The target was a PepSY domain-containing protein from Erwiniaceae: MMNKFVQSIFLVMTMVAVSPAHAISAAHRAALERSGCDMQNEATWCDIHKTKTQNDAHRPAADSSKSTLEAQRSDIASFLQSRVVAQPKASAFAALVEHGFMRENDGDYFKITDRSAWHVLMTFNADGTVASATVK

The starting design was an 83-residue minibinder: SEELLNQQLRKLIEQMLAFQEMVREFTRMFTQMIEEAKEEGDPEALKALEKEKAAAIEKFFEQGQRYYSIYKEFEEKRLELLQ

The two are predicted to dock like this:
């Protein structure tokens, strides 16, 4: 029953071999938020050097049905308020993993979407519950 | 140049999204099995399931961190080219 999922996990784990590297995520996030661009549209119609308003004026009709960067941030923020804030660590971490986040450390979970890289930054109360959780 | 870098980055994002979805599905299935073990009152099965889930998730975190390191490196280089 459990073994076929474990076998699949082992196969995936053996396929990845890459060197660690340092990252600059703040400048990248700021550029995406300022321009309203994502990885898909930056190669075509969206210009990371323009403001979101300037880019929205050129948005193709086919792209308008996609989730916006703002919509993804709002979804994550809502999830944090309902499943993470004020919860015990174990419950909060499980909810984060279930919502697609990976742990960098106890106070920093991350995930990639088609629009951006997202971080959930957390602080904790002395009793082990989540005091704050913000999306960045 | 920039076009090649964008193509490589899109492929990496697709791989990361597929990996993240696999982890989400795995986690949901393990959570369901753990809930069933709790309802059946089988403490040995519960203990084994929680141990297996935790071990697998730690390996997933290691892989996810490696993916994310590469992603951040590519994004930094792409932003430099766009300046």

The site centred on the target's strands, which carried Met102, Arg103, Glu104, Phe110, Ile112, Ala117 and His119, and extended to helical Val12, Glu42 and Val97 and to Met39 in a loop. The binder lay against this surface with two helices. All structures and effects on binding described here were computed, and none was measured. Each candidate was compared with the template, the best design up to that point.

The R24L/Y68L substitutions were predicted to reduce affinity for the target sharply. In the template, the binder's Tyr68 had rested against target Phe110, Ile112, Ala117 and His119 and hydrogen-bonded to His119, whereas Arg24 only grazed target Gly100. The candidate could not be placed reliably on the target. Leucine offers neither a broad ring nor a hydroxyl, making Y68L the likelier cause, although the mutations were not tested separately.

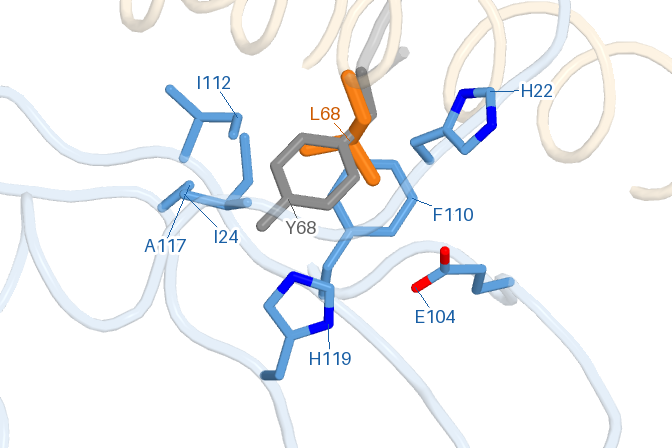
Y68L near target Phe110, Ile112, Ala117 and His119, with the old side chain in gray, the new one in orange and target residues in blue. In every panel, a dashed line is a polar contact in that particular model; only those that persist from model to model count as bonds in the text.

With M29L/F61Y, the modelled complex seemed more loosely bound. The binder's Met29 had touched target Phe5, and Phe61 had lain against target Val97, Met102 and Arg103. No dependable binding mode emerged for the pair. A hydroxyl is costly to bury without a partner and may have suited the largely nonpolar surroundings of Phe61 poorly, but a contribution from M29L could not be excluded.

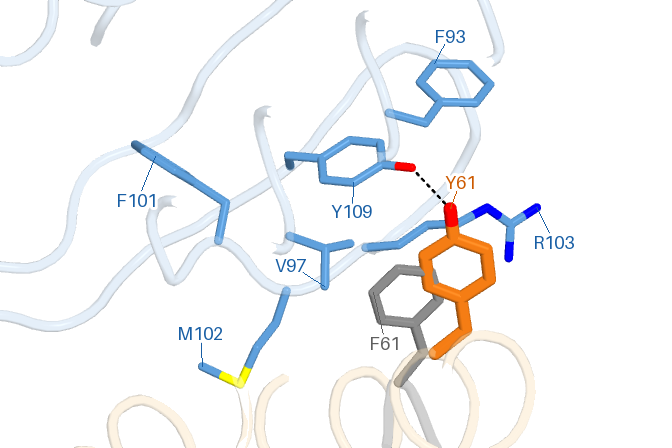
F61Y beside target Val97, Met102 and Arg103.

The Y67F variant was predicted to leave the binder less able to bind the target. Tyr67 had leaned on target Val16, while the phenylalanine met target Val12 instead. Removing the hydroxyl thus exchanged one valine contact for another, which did not clearly explain the loss.

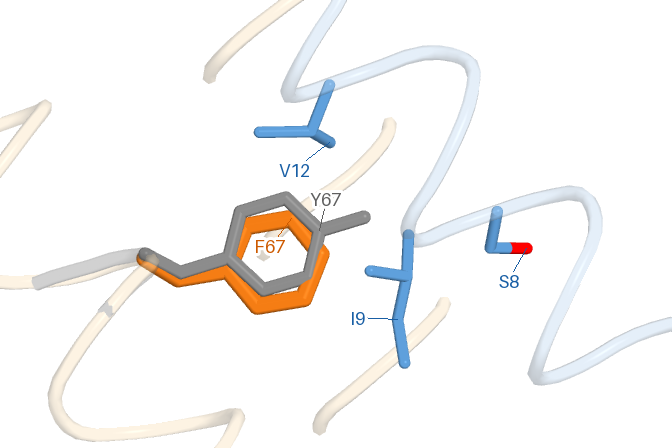
Y67F near target Ser8, Ile9 and Val12, with the old binder superimposed on the new pose.

Our model suggested that Q83F had little effect on recognition of the target. The binder's C-terminal Gln83 had no persistent partner, and although the pose shifted, the phenylalanine only brushed target Arg34. An aromatic ring at this loose end probably buried too little surface to matter.

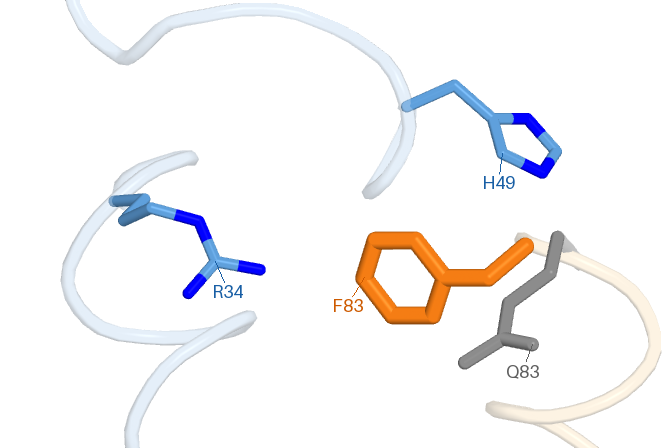
Q83F with target Arg34 and His49.

The R24Y substitution lowered the predicted affinity. The binder's Arg24 had made only glancing contact with target Gly100, yet with tyrosine the binding mode became uncertain. A bulky, rigid ring may have been harder to accommodate near the target's backbone than a flexible chain.

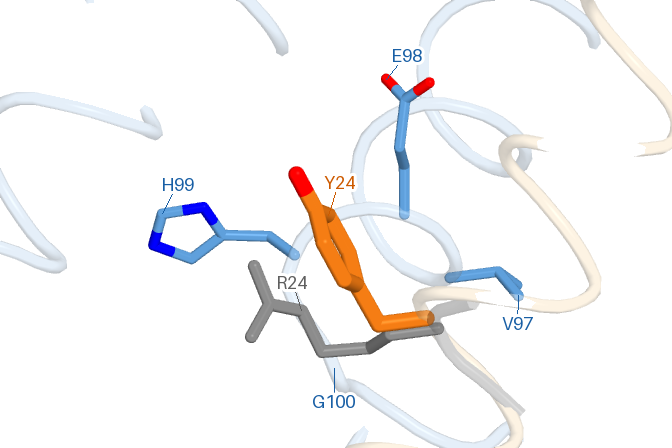
R24Y near target Val97, Glu98, His99 and Gly100, with the variant overlaid on the template's pose.

With F19Y/M22V, the computed complex appeared less tightly bound. The binder's Phe19 had contacted target Val12 and Met102, and Met22 had also reached Val12. The candidate had no reliable pose. Either the hydroxyl added to a hydrophobic contact or the shorter, β-branched valine, which is less suited to helices, could have been responsible.

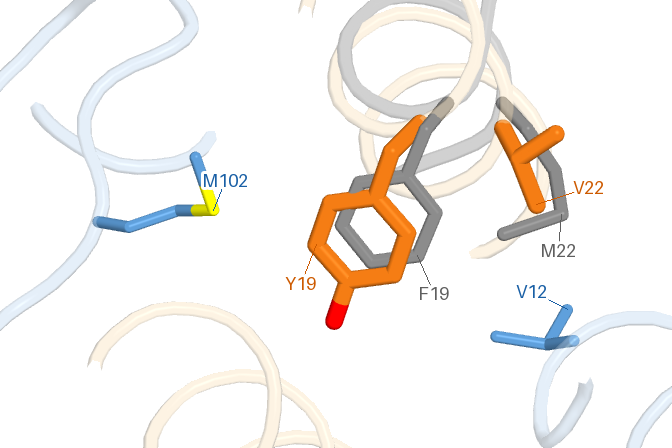
F19Y/M22V with target Val12 and Met102.

The M29I variant was expected to leave the binder about as able to bind as before. Met29 had touched target Phe5, whereas the isoleucine kept no regular contact. This suggested that the interaction near the target's N-terminus contributed little. The starting design remained the template.

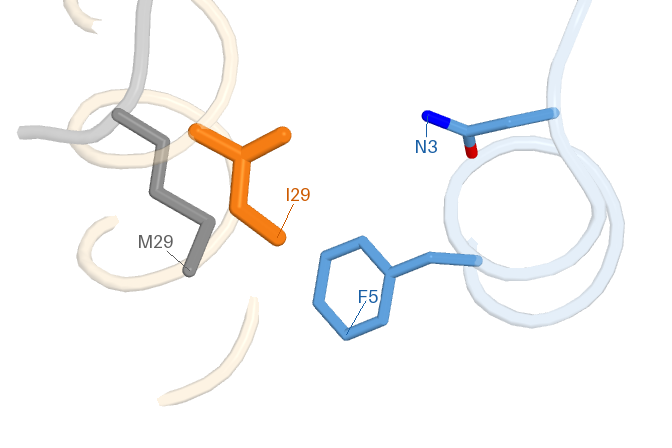
M29I near target Asn3 and Phe5.

Our model suggested that L46A enhanced recognition of the target. Neither leucine nor alanine at this position in the binder's second helix had a lasting target contact, and elsewhere the binder's Ile70 lost its contact with target Val16's neighbourhood at Val18. The contacts therefore did not account for the gain, though alanine's strong helix preference may have helped indirectly. This candidate became the template.

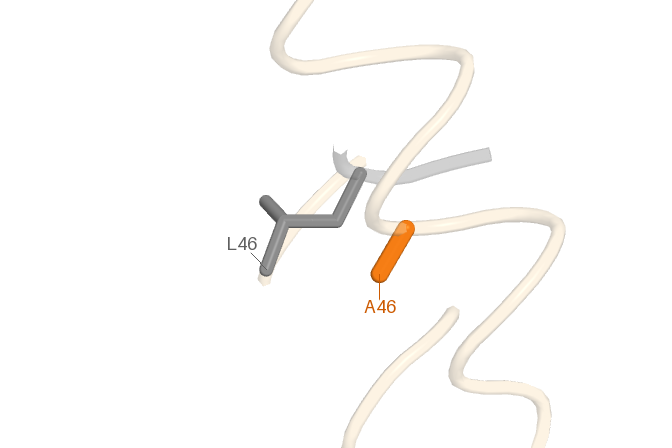
L46A, with no target residue close enough to be shown.

The R10W/L12F substitutions reduced the modelled affinity. In the new template, the binder's Arg10 had lain against target Thr44, while the tryptophan merely skimmed target Met39 and Gln40. Binder position 12 had no stable partner as either leucine or phenylalanine. The pose moved, and the binder's Gln20 parted from target Lys111. The two aromatics apparently added bulk without finding a surface to fit.

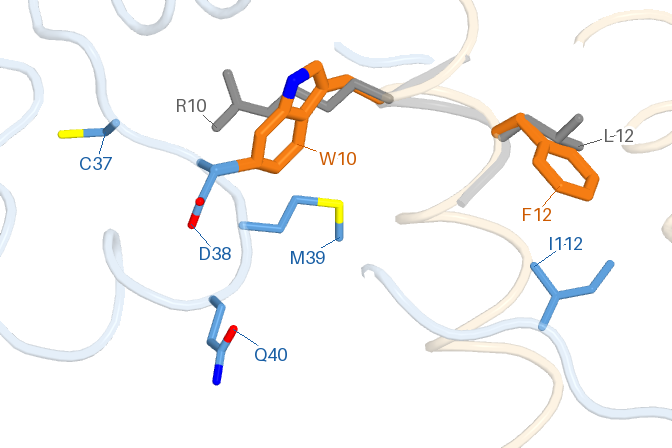
R10W/L12F near target Met39, Gln40 and Ile112, with the old binder superimposed on the new pose.

With Q63E, the predicted complex seemed about as tightly bound, and the template was retained. The binder's Gln63 had touched target Val12, but the glutamate made no consistent contact, as might be expected of a charge facing a nonpolar residue. The pose shifted and binder Gln20 again left target Lys111, so neither contact appeared essential.

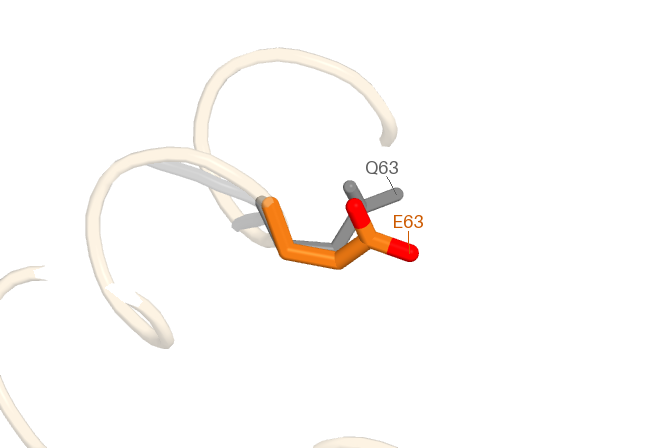
Q63E, with the old binder superimposed on the new pose and no target residue near enough to draw.

The V23T variant was predicted to make the binder less able to engage the target. Both Val23 and the threonine sat against target Met102, although the pose changed. Threonine keeps valine's shape but exchanges a methyl for a hydroxyl, so the loss probably reflected polarity introduced into a hydrophobic contact.

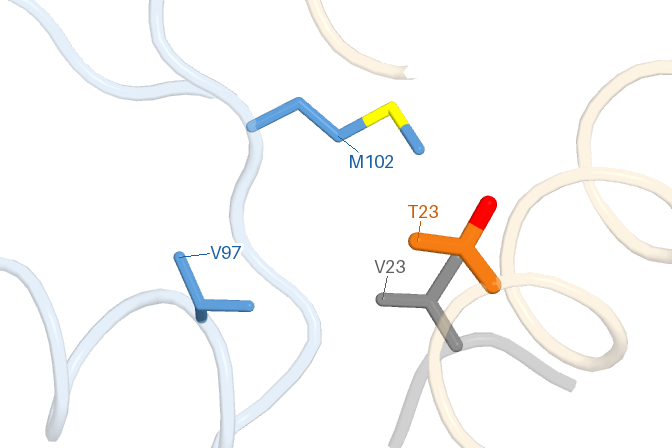
V23T beside target Val97 and Met102.

Our model suggested that I13Y/K72Q severely hindered recognition. The binder's Ile13 had rested on target Met39, while Lys72 had touched target Ile24 and formed a salt bridge with target Glu104. No trustworthy pose was obtained. Tyrosine may have crowded the space beside Met39, and neutral glutamine cannot form the salt bridge, but their separate effects were unknown.

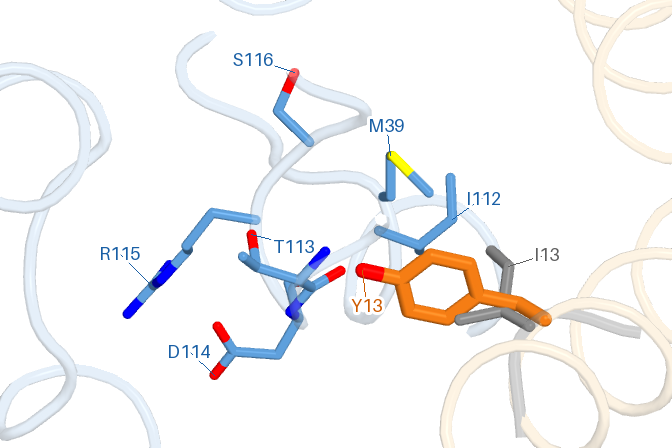
I13Y near target Met39, Ile112 and Thr113, with the variant overlaid on the template's pose.

The F61L substitution caused a large drop in predicted affinity. Like the binder's Phe61, the leucine reached target Val97 and Arg103, but it missed Met102. As the pose shifted, binder Val23 also left Met102, and binder Tyr68 lost both its contact with target Ile112 and its hydrogen bond to His119. New contacts from binder Met16, Val23 and Arg24 to target Phe110, Val97 and His99, respectively, did not compensate. Taken with the earlier tyrosine candidate, this suggested that a full-sized, nonpolar ring at position 61 helped seat the whole interface.

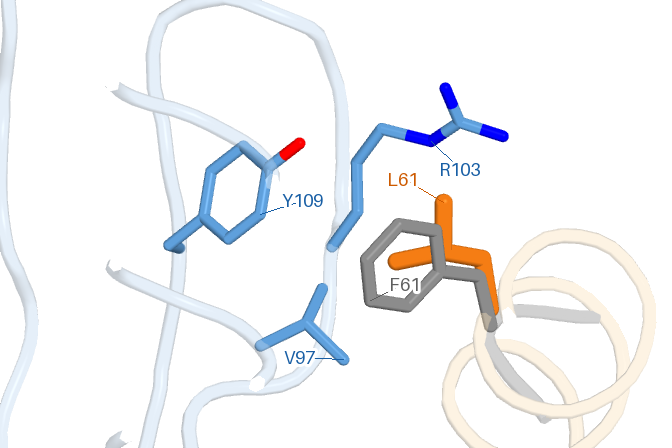
F61L near target Val97, Arg103 and Tyr109, with the old binder superimposed on the new pose.

With M22F/Q65R, the modelled complex seemed more tightly bound. The binder's Met22 had touched target Phe5 in this template, whereas the phenylalanine had no regular partner. Binder Gln65 had hydrogen-bonded to the backbone of target Arg103 and Glu104. The arginine kept the bond to Arg103 and lay along Glu104, whose negative charge may have offset the nearby positive charge of Arg103. In the shifted pose, binder Ile13 gained contact with target Ile112, and binder Gln20 with target Met102. Neither mutation could be credited alone, and both were carried into the template.

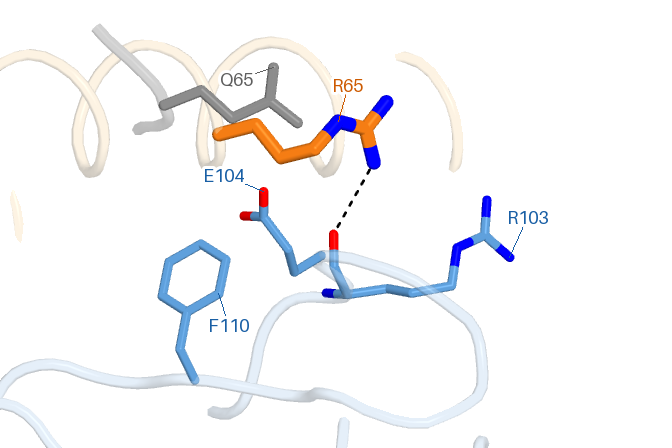
Q65R beside target Arg103, Glu104 and Phe110.

The E58D variant was expected to leave the binder less able to bind. Its Glu58 had formed a salt bridge with target Arg103, but the aspartate held no lasting contact. The pose shifted and binder Arg24 came to rest on target Glu98, without making up the difference. Aspartate has the same charge but is one methylene shorter, so reach was probably decisive.

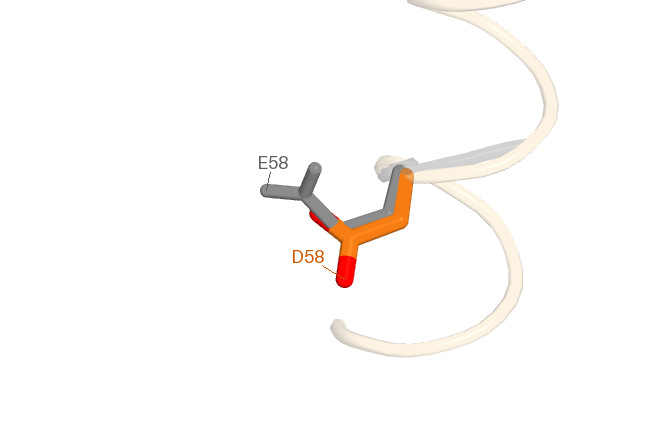
E58D, with the old binder superimposed on the new pose and no target residue close enough to appear.

Our model suggested that R24Q improved recognition of the target. In the template, the binder's Arg24 hydrogen-bonded to the backbone of target Glu98 and lay against Gly100. Glutamine preserved both interactions, and the pose adjusted so that binder Gln20 settled against target Ile112. A smaller, neutral hydrogen-bond donor may have fitted this backbone better, consistent with the poorer candidates carrying tyrosine or, alongside Y68L, leucine. The mutation was kept.

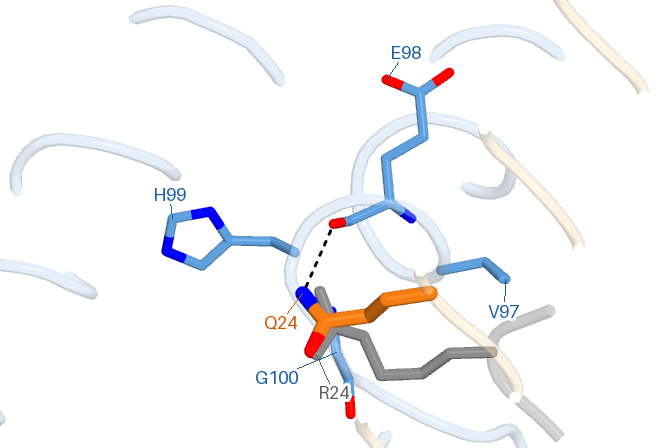
R24Q beside target Val97, Glu98, His99 and Gly100.

The best design overall combined M22F/R24Q/L46A/Q65R. It had a confidently modelled interface and was predicted to bind far better than the starting design. Its sequence was: SEELLNQQLRKLIEQMLAFQEFVQEFTRMFTQMIEEAKEEGDPEAAKALEKEKAAAIEKFFEQGRRYYSIYKEFEEKRLELLQ

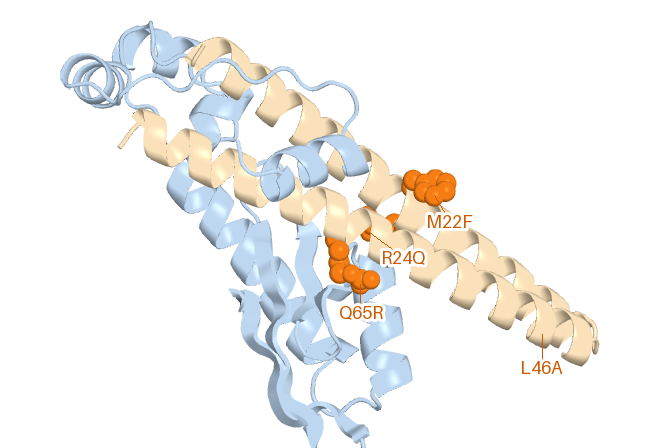
The whole final complex, with the target in pale blue, the binder in pale orange and side chains differing from the start as orange spheres.

Overall, the predictions favored a binder that covered two largely hydrophobic patches on the target. At the patch around target Val97 and Met102, binder Phe61 was preferred to leucine and Val23 to threonine, with Phe19 also resting on Met102. At the patch formed by target Phe110, Ile112, Ala117 and His119, binder Tyr68 supplied both a ring and a hydrogen bond, while Met16, Gln20 and Tyr71 closed around Ile112. The evidence for Phe19 and Tyr68 came from their contacts and from paired mutations only.

Around these patches, the predictions favored polar side chains of suitable length: glutamate at binder position 58 to reach target Arg103, glutamine at 24 against the backbone of target Glu98, and, in combination with Phe22, arginine at 65 beside target Glu104. They also favored retaining Tyr67 and adopting Ala46, for reasons the contacts left open. They argued against adding hydroxyls at the Met102 patch, shortening side chains at 58 or 61, and placing bulky aromatics at 24 or, less certainly, at 10, 12 and 13.